A nanobody against bacterial 5-formyltetrahydrofolate cyclo-ligase

The surface this nanobody covers on bacterial 5-formyltetrahydrofolate cyclo-ligase combines a helical stretch, strands rich in valine and leucine, and the loops beside them. All structures and binding effects described here are computed, not measured.

Target: MNPEKARLRAEYRALRAKLSPEEVAKAGEQVTARLRELEVLRSARTVFSYVEFGREVPTRPILRELLQAGKLVVAPAHDRLLDQYRCFHFLSLGDPLLEGARPDEDTPDTCDLFEIRDAQVFLVPGLVWDERGWRIGFGGGYFDRILAQRSPNSVAIGLAYEFQIIPRIPLDPWDRAVDLIVTPERVILTAPNVSFGR

Starting binder: QVQLQESGGGLVQAGGSLRLSCAASGTIISDNIMGWYRQAPGKERELVAGIISASITDYADSVKSRFTISRDNAKNTVYLQMNSLKPEDTAVYYCAALNFGGDRPWYWGQGTQVTVSS

Backbone model:
């Protein structure tokens, strides 16, 4: 475990915990408005995304819009038998997750067939980001493993609060960068050719 | 096959202006996220400006208010207007495309040299 990453996780988890429900909702609205402007998202047929838990940047609004537009939207699914996020779930309008169900308690216990390389856009959570597109997540490495399997012509989009953007984060060999970061205030185009730390 | 061709570089005095052009073939620029990057000798390549959508652009802090990225869809060309040039802007400037329909995510031009004399 990288000790500087652990320190940053603790610090930024605490900062995020101070956000009010109103601040979270407003950030979600602002991020959703910016995501609507992205041709890459508008033209995608299949989108892989988290559904927000706690004070993560909300995705439910944009996910509903994508579903209403006829897109396939896939989220991580918890395999309750193995107590692991090993499965995938195709969302639908009216899905309990979109109606406010908690991802960790009320997620349908389904395991849909899905190939990660079929997603054209990834909406990616994180705790700390830099403008090169690197992130620190919750430490489980889940989205790094997802992004390692992505199609080369897909686009990964980080969703972040502006305060989560710092000049540089420490890197490990397994980290995977995103192509864009969207905050309530802006869209950040990251540096190319950093997907493999090169 | 996607090809990006930069032009418009050269030698200019500090305070001067240049306009870089990036003509694209094998793709439609409005289907791409287009960007300008630069690399000075001994330094890492860095973002200068990007067109992310019709209404969203991104600029490096060092070039804000001095540089403007734009595009002409009819000519399939992206531009970088560079005003109030400084010696620190001296670099090779590269056009880049983040493409969603190709065989790789990023395409690069060959670069055009910009040299700003004091």
């Amino acid at each position: 475990m990288n000790p500087e990453k652990a320190r940053l996780r603790a610090e930024y988890r605490a900062l995020r915990a101070k956000l009010s429900p109103e601040e979270v909702a407003k950030a979600g609205e602002q991020v959703t408005a910016r995501l609507r402007e992205l041709e890459v998202l508008r033209s995608a047929r299949t989108v892989f995304s988290y559904v927000e838990f706690g004070r993560e940047v909300p995705t439910r609004p944009i996910l509903r819009e994508l579903l209403q537009a006829g897109k396939l939207v896939v989220a991580p699914a918890h395999d309750r038998l193995l107590d692991q996020y090993r499965c995938f779930h195709f969302l639908s309008l009216g899905d309990p997750l979109l109606e406010g169900a908690r991802p960790d308690e009320d997620t349908p216990d389904t395991c849909d067939l899905f190939e990660i390389r079929d997603a054209q856009v990834f909406l990616v959570p994180g705790l700390v980001w830099d403008e090169r597109g690197w992130r620190i997540g919750f430490g489980g490495g889940y989205f790094d493993r997802i992004l390692a399997q992505r199609s080369p012509n897909s686009v990964a989009i980080g969703l972040a609060y502006e305060f989560q953007i710092i000049p540089r984060i420490p890197l490990d060999p397994w980290d995977r960068a995103v192509d864009l970061i969207v905050t309530p205030e802006r869209v950040i185009l990251t540096a190319p050719n950093v997907s493999f730390g090169r | 096959q996607v090809q990006l061709q930069e032009s418009g570089g050269g030698l200019v005095q500090a305070g001067g202006s240049l306009r870089l052009s990036c003509a694209a073939s094998g793709t439609i620029i409005s289907d791409n996220i287009m960007g300008w990057y630069r690399q000075a000798p001994g330094k890492e390549r860095e973002l200068v400006a990007g067109i992310i959508s019709a209404s969203i652009t991104d600029y490096a802090d060092s070039v804000k208010s001095r540089f403007t990225i734009s595009r002409d869809n009819a000519k399939n060309t992206v531009y970088l207007q560079m005003n109030s040039l400084k010696p620190e802007d001296t670099a090779v400037y590269y056009c880049a495309a983040l493409n969603f329909g190709g065989d790789r995510p990023w395409y690069w031009g060959q670069g055009t040299q910009v040299t700003v004399s004091s």

Numbering runs sequentially along each chain, without an antibody scheme. At the start, binder I33, L47, I52 and W106 gather around target L189, while binder Y37 and D58 hydrogen-bond to the target backbone at T190 and L189. Each variant mutates the working design, the best so far, and is compared with it.

What does I33N/S53T/F100W do? Result: computed binding goes down, and the starting binder stays. No reliable pose emerges, so only the old contacts can guide us. Binder I33 in CDR1 lies against target L180 and L189, S53 in CDR2 against target E37, and F100 in CDR3 against target V40. Polar asparagine may suit the leucines poorly, but any of these mutations could be responsible.

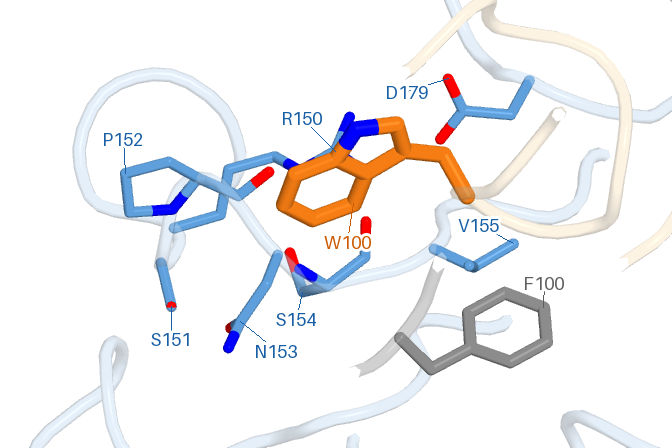
F100W near target P152, N153 and V155, with the old side chain gray, the new one orange and target residues blue, as in the other close-ups. These views use one predicted model apiece and draw its polar contacts as dashes; the text counts only contacts that most of the models share.

How about N99V/R104F, both in CDR3? Result: this is a far better predicted binder and becomes the working design. Binder R104 only grazed target P152, whereas F104 nestles against target V40, A44, Q120 and V155 and makes a backbone hydrogen bond with N153. Binder V99 has no lasting contact. An aromatic ring settling into a largely nonpolar patch is the likely explanation, although the mutations arrive together.

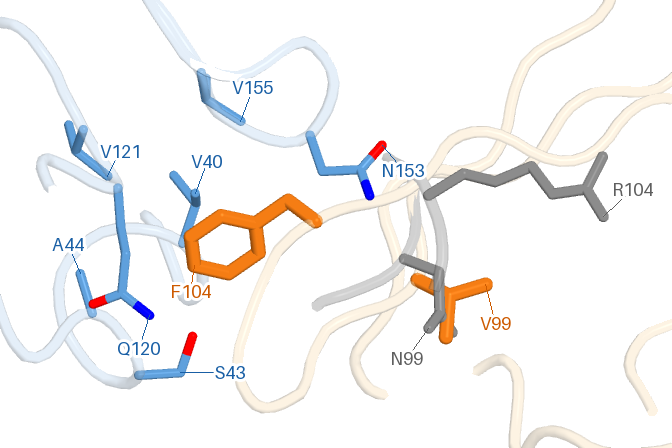
R104F and N99V, with target V40, A44, Q120 and V155.

What happens with S55E/D58W in CDR2? Result: the pair is computed to be strongly unfavorable and is dropped. The variant cannot be placed with confidence. Binder D58 had touched target I188 and hydrogen-bonded to the L189 backbone, a role tryptophan is unlikely to fill. Glutamate at binder position 55 could also be repelled by nearby target E37.

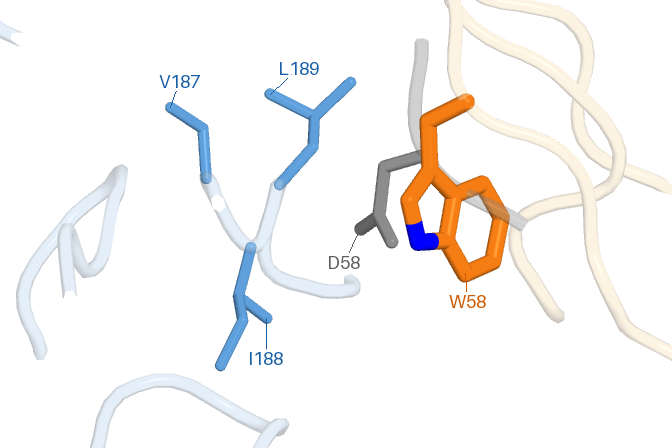
D58W beside target V187, I188 and L189.

Where does A54R/G101V/P105R lead? Result: computed binding goes up, and all three mutations join the working design. Binder positions 54 in CDR2 and 101 in CDR3 have no stable target contact before or after, and position 105 merely brushes target N153 either way. Elsewhere, binder I33 regains target L180, while L98 and F100 lose packing. These contacts do not explain the gain.

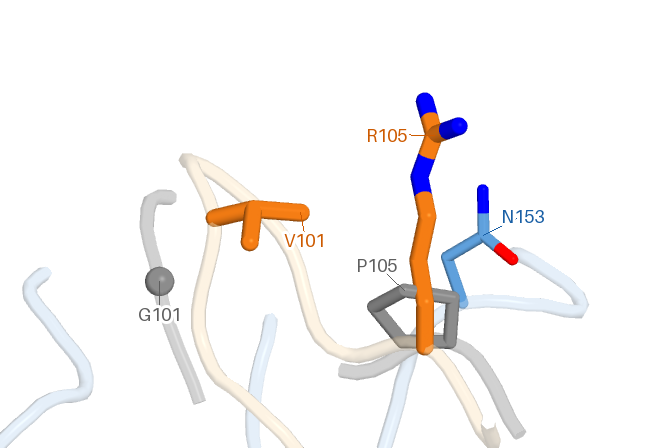
P105R and G101V, with target N153.

And S55N/I56N/F104R? Result: it is predicted to diminish binding sharply, so the working design stands. The pose shifts. Binder N55 lacks the serine's hydrogen bond to target E37, and N56 keeps target V187 but leaves R34 and E37. Binder R104 hydrogen-bonds to target S43 and N153 but gives up V40, A44, V121 and V155. The new polar contacts seem a poor exchange for nonpolar packing.

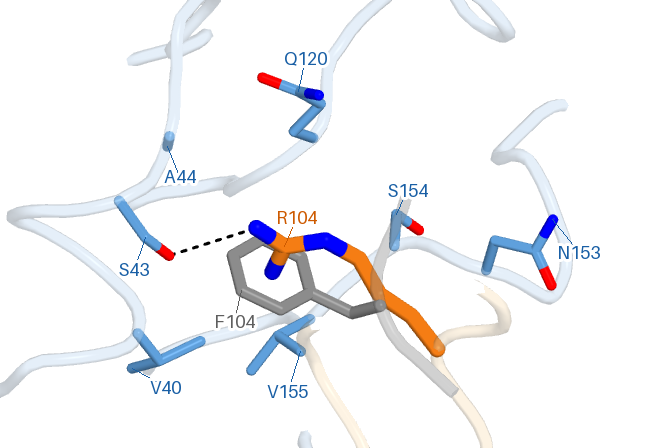
F104R among target V40, S43, N153 and V155.

What of I28K/V99N, which alters CDR1 and restores the original residue at 99? Result: the pair is predicted to be beneficial and is carried forward. Neither position holds a contact with the target, before or after. Elsewhere, binder I33 reaches target V40, framework E44 forms a salt bridge with target R132, and binder D31 leaves the like-charged target E39. Any effect is probably indirect. The reversion also suggests that F104 drove the earlier predicted gain.

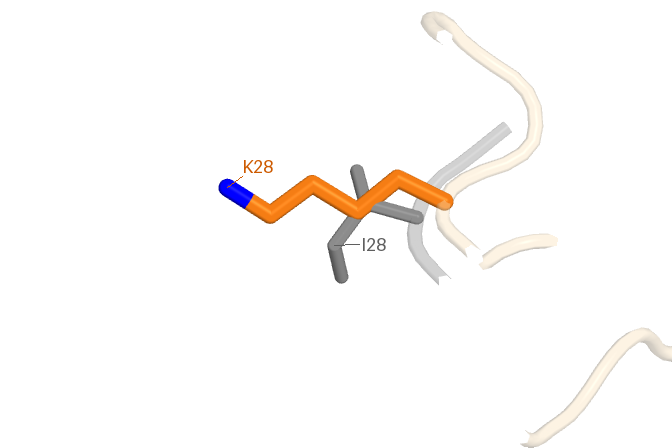
I28K, with no target residue near enough to draw.

What follows from I33G/R105G? Result: computed binding goes down steeply, and neither glycine is kept. Binder I33 had bridged target V40, L180 and L189, and glycine holds none of them. Binder G105 only skims target P152 and N153, and hydrogen bonds from binder S55, F100 and F104 disappear. Removing side chains plausibly leaves a hydrophobic gap and loosens CDR3.

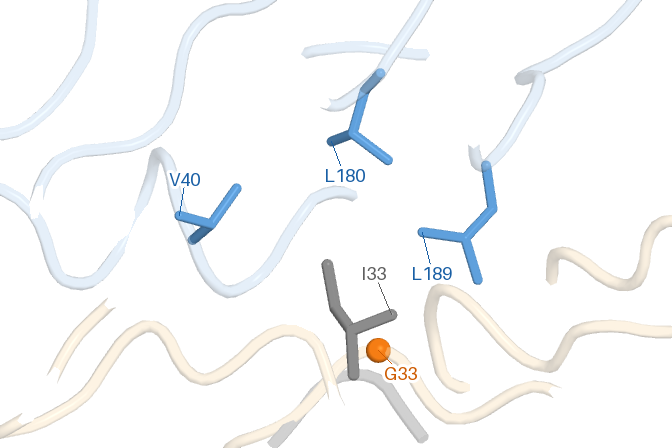
I33G facing target V40, L180 and L189.

How does I52R/F104Y fare? Result: it is a much poorer predicted binder and is set aside. There is no trustworthy pose to inspect. Binder I52 in CDR2 had rested on target V187 and L189, an unwelcoming place for a charge. Tyrosine adds a hydroxyl where binder F104 was already closely surrounded. Either could contribute.

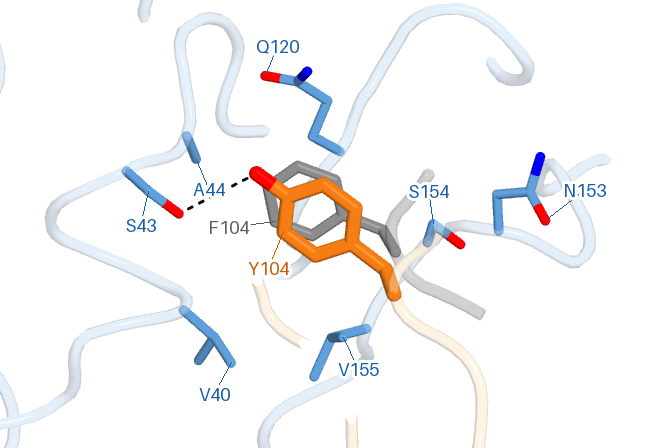
F104Y amid target V40, S43, A44 and V155.

What about I52Y/R105Y? Result: this pair is predicted to be highly deleterious, and the working design is unchanged. Binder Y52 keeps target V187 and L189 and adds a hydrogen bond to the V187 backbone, while Y105 extends from target N153 to P152. However, binder S55 and D58 lose their hydrogen bonds, and I56 leaves target V187. The larger ring at 52 may gain its own contact by displacing its CDR2 neighbors.

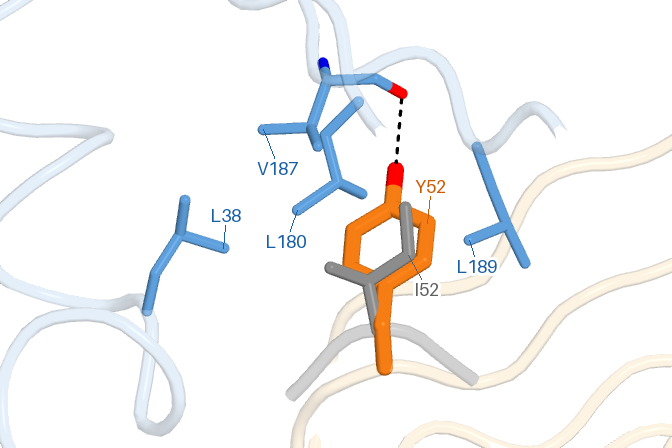
I52Y next to target L180, V187 and L189.

Now consider I52W/I56L/L98V: what changes? Result: computed binding falls a long way, and the variant is discarded. No convincing pose is found. Binder I52 and I56 had shared target V187, and L98 in CDR3 had touched target V155. All the replacements are hydrophobic, so shape may be the difficulty, with tryptophan too bulky or valine too short.

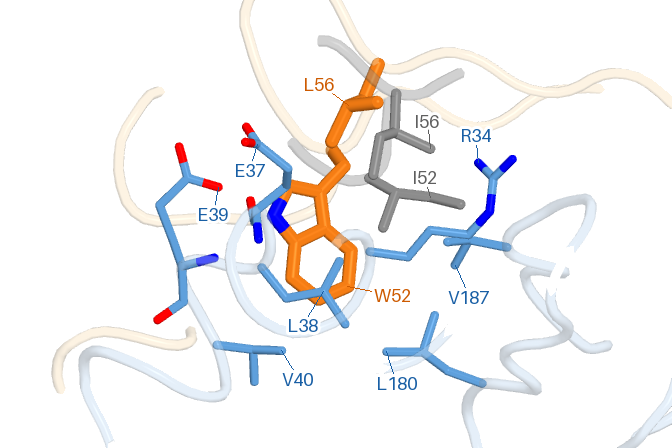
I52W and I56L near target E37, V40, L180 and V187.

What comes of S55R/F100M? Result: it is computed to be unfavorable and is not adopted. Binder M100 preserves the phenylalanine's packing on target E39 and V40 and its backbone hydrogen bond to S43. Binder R55, despite its complementary charge, hardly reaches target E37, where serine made a hydrogen bond. That loss may matter, as may the separation of binder I33 from target V40.

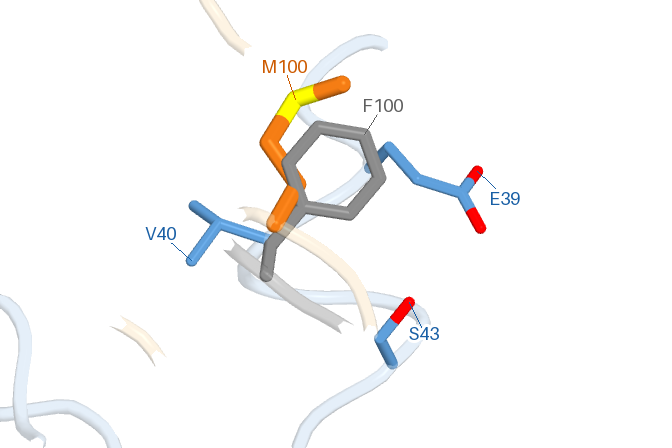
F100M against target E39, V40 and S43.

Where does G50T/I56L/F104L leave us? Result: the combination is predicted to diminish binding greatly, so we keep the working design. Its placement is uncertain. Binder G50 in CDR2 sat just at the edge of target L189 and may have little room for threonine. The leucines reshape the binder's contact with target V187 at 56 and remove the broad ring at 104, but their effects cannot be separated.

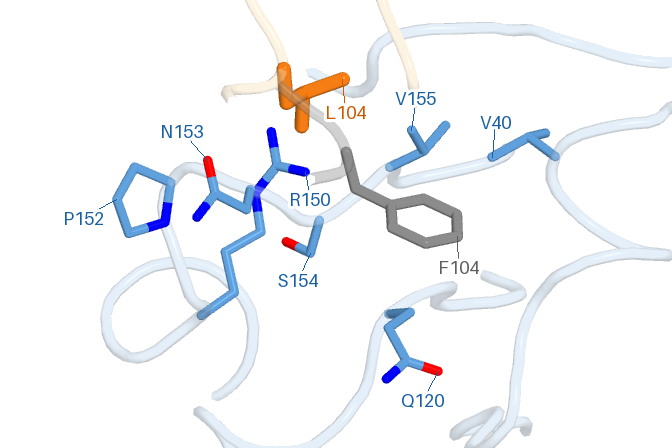
F104L near target V40, Q120, N153 and V155.

What is the effect of S53T/F100I/F104Y? Result: a far poorer predicted binder, which is not retained. Binder T53, like serine, scarcely meets the target, and I100 keeps the contacts of F100. Binder Y104 hydrogen-bonds to target S43 but loses A44, V121 and the backbone bond with S154. The hydroxyl may keep the ring from seating as phenylalanine does.

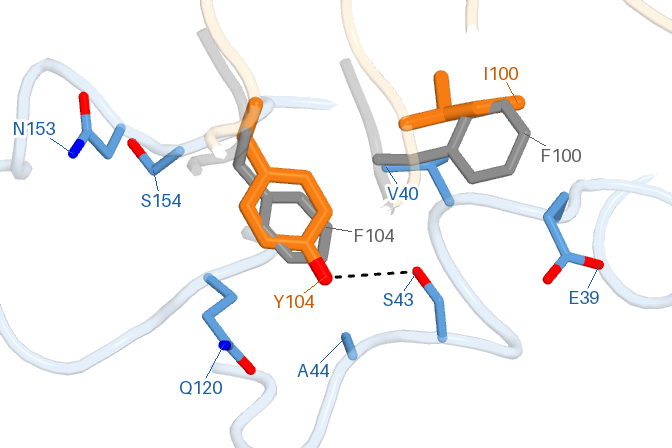
F104Y and F100I, with target E39, V40, S43 and S154.

How does I52L/R54H/F100Y compare? Result: computed binding goes down, and the mutations are left behind. Binder L52 still covers target V187 and L189. In the current pose, binder R54 forms a salt bridge with target E39, albeit near the positive R42; mostly neutral histidine loses that bridge. Binder Y100 lacks the backbone bond to target S43, and S55 releases target E37. Weakened polar links to the helix are a reasonable explanation.

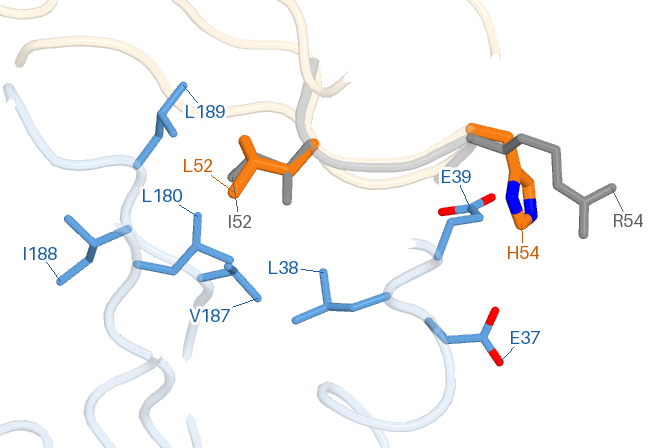
I52L and R54H near target E37, E39, V187 and L189.

What does D58R/F104I bring? Result: it is predicted to be strongly deleterious and is rejected. Binder R58 trades the hydrogen bond to the target L189 backbone for a salt bridge with target E131, while approaching the like-charged R186. Binder I104 keeps its backbone bond with target S154 but loses V40, S43, A44 and V121. Isoleucine appears too small to span from loop to helix.

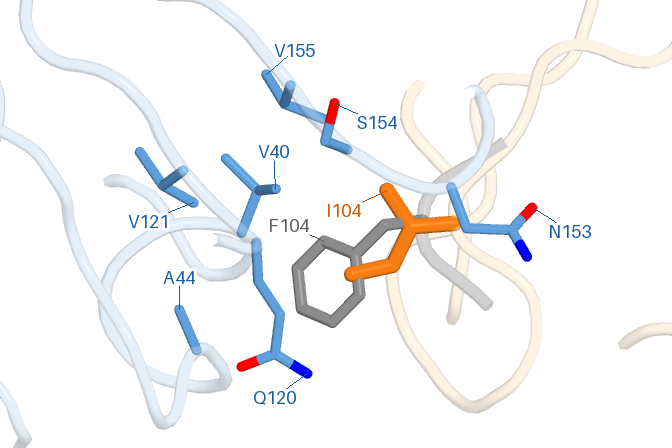
F104I among target V40, A44, V121 and S154.

And I56L/F100L/D103G? Result: computed binding drops heavily, leaving the working design in place. Binder L56 and L100 keep their predecessors' contacts, and position 103 in CDR3 remains marginal. Yet binder I33 loses target V40, S55 loses its bond to target E37, and R105 leaves target N153. Altered side-chain shapes or a more flexible loop might cause this, though the contacts at the mutated positions do not explain it.

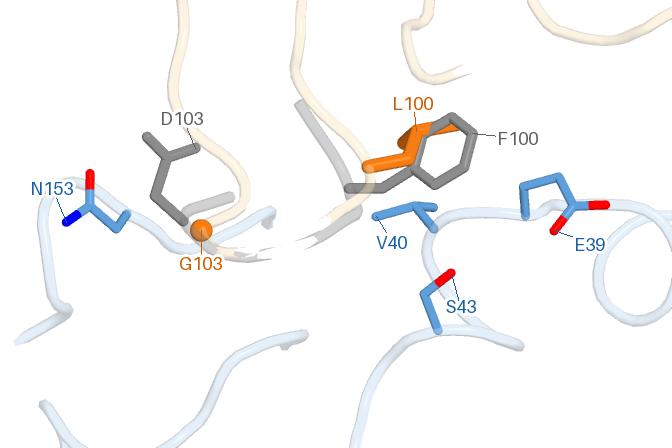
F100L and D103G, with target E39, V40, S43 and N153.

The best design overall carries I28K/A54R/G101V/R104F/P105R. It is a far better predicted binder than the start, and its interface is modelled with confidence.

Final binder: QVQLQESGGGLVQAGGSLRLSCAASGTKISDNIMGWYRQAPGKERELVAGIISRSITDYADSVKSRFTISRDNAKNTVYLQMNSLKPEDTAVYYCAALNFVGDFRWYWGQGTQVTVSS

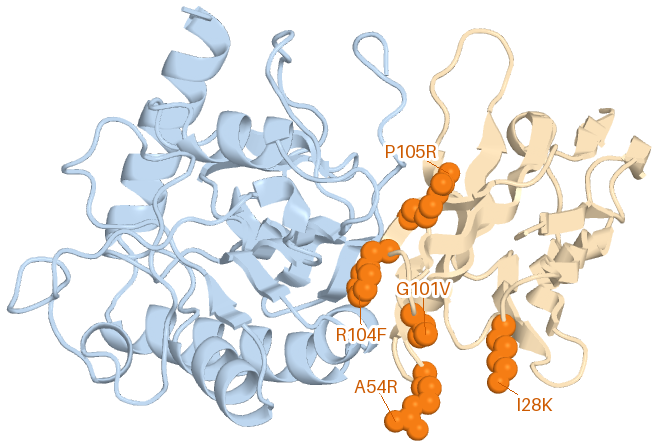
The final complex, with the target pale blue, the binder pale orange and side chains that differ from the start as orange spheres.

What, then, does this target want? The predictions favor phenylalanine at binder position 104, spanning target V40, A44, V121 and V155. They favor medium-sized hydrophobic side chains around target L180, V187 and L189, supplied by binder I33, L47, I52 and I56, with F100 on target V40 and W106 on target L189 and P192. Around this core they favor well-placed polar groups: binder S55 for target E37, Y37 and D58 for the target backbone, R54 for target E39, and E44 for target R132 and R168.

The predictions argue against charged, hydroxyl-bearing or smaller replacements at binder 104, bulky residues at 52, loss of the hydrophobic side chain at 33, and replacing S55 or D58. Because every variant combines mutations, these preferences are inferences. Throughout, a new hydrogen bond or salt bridge is no assurance of better computed binding when existing contacts are lost with it.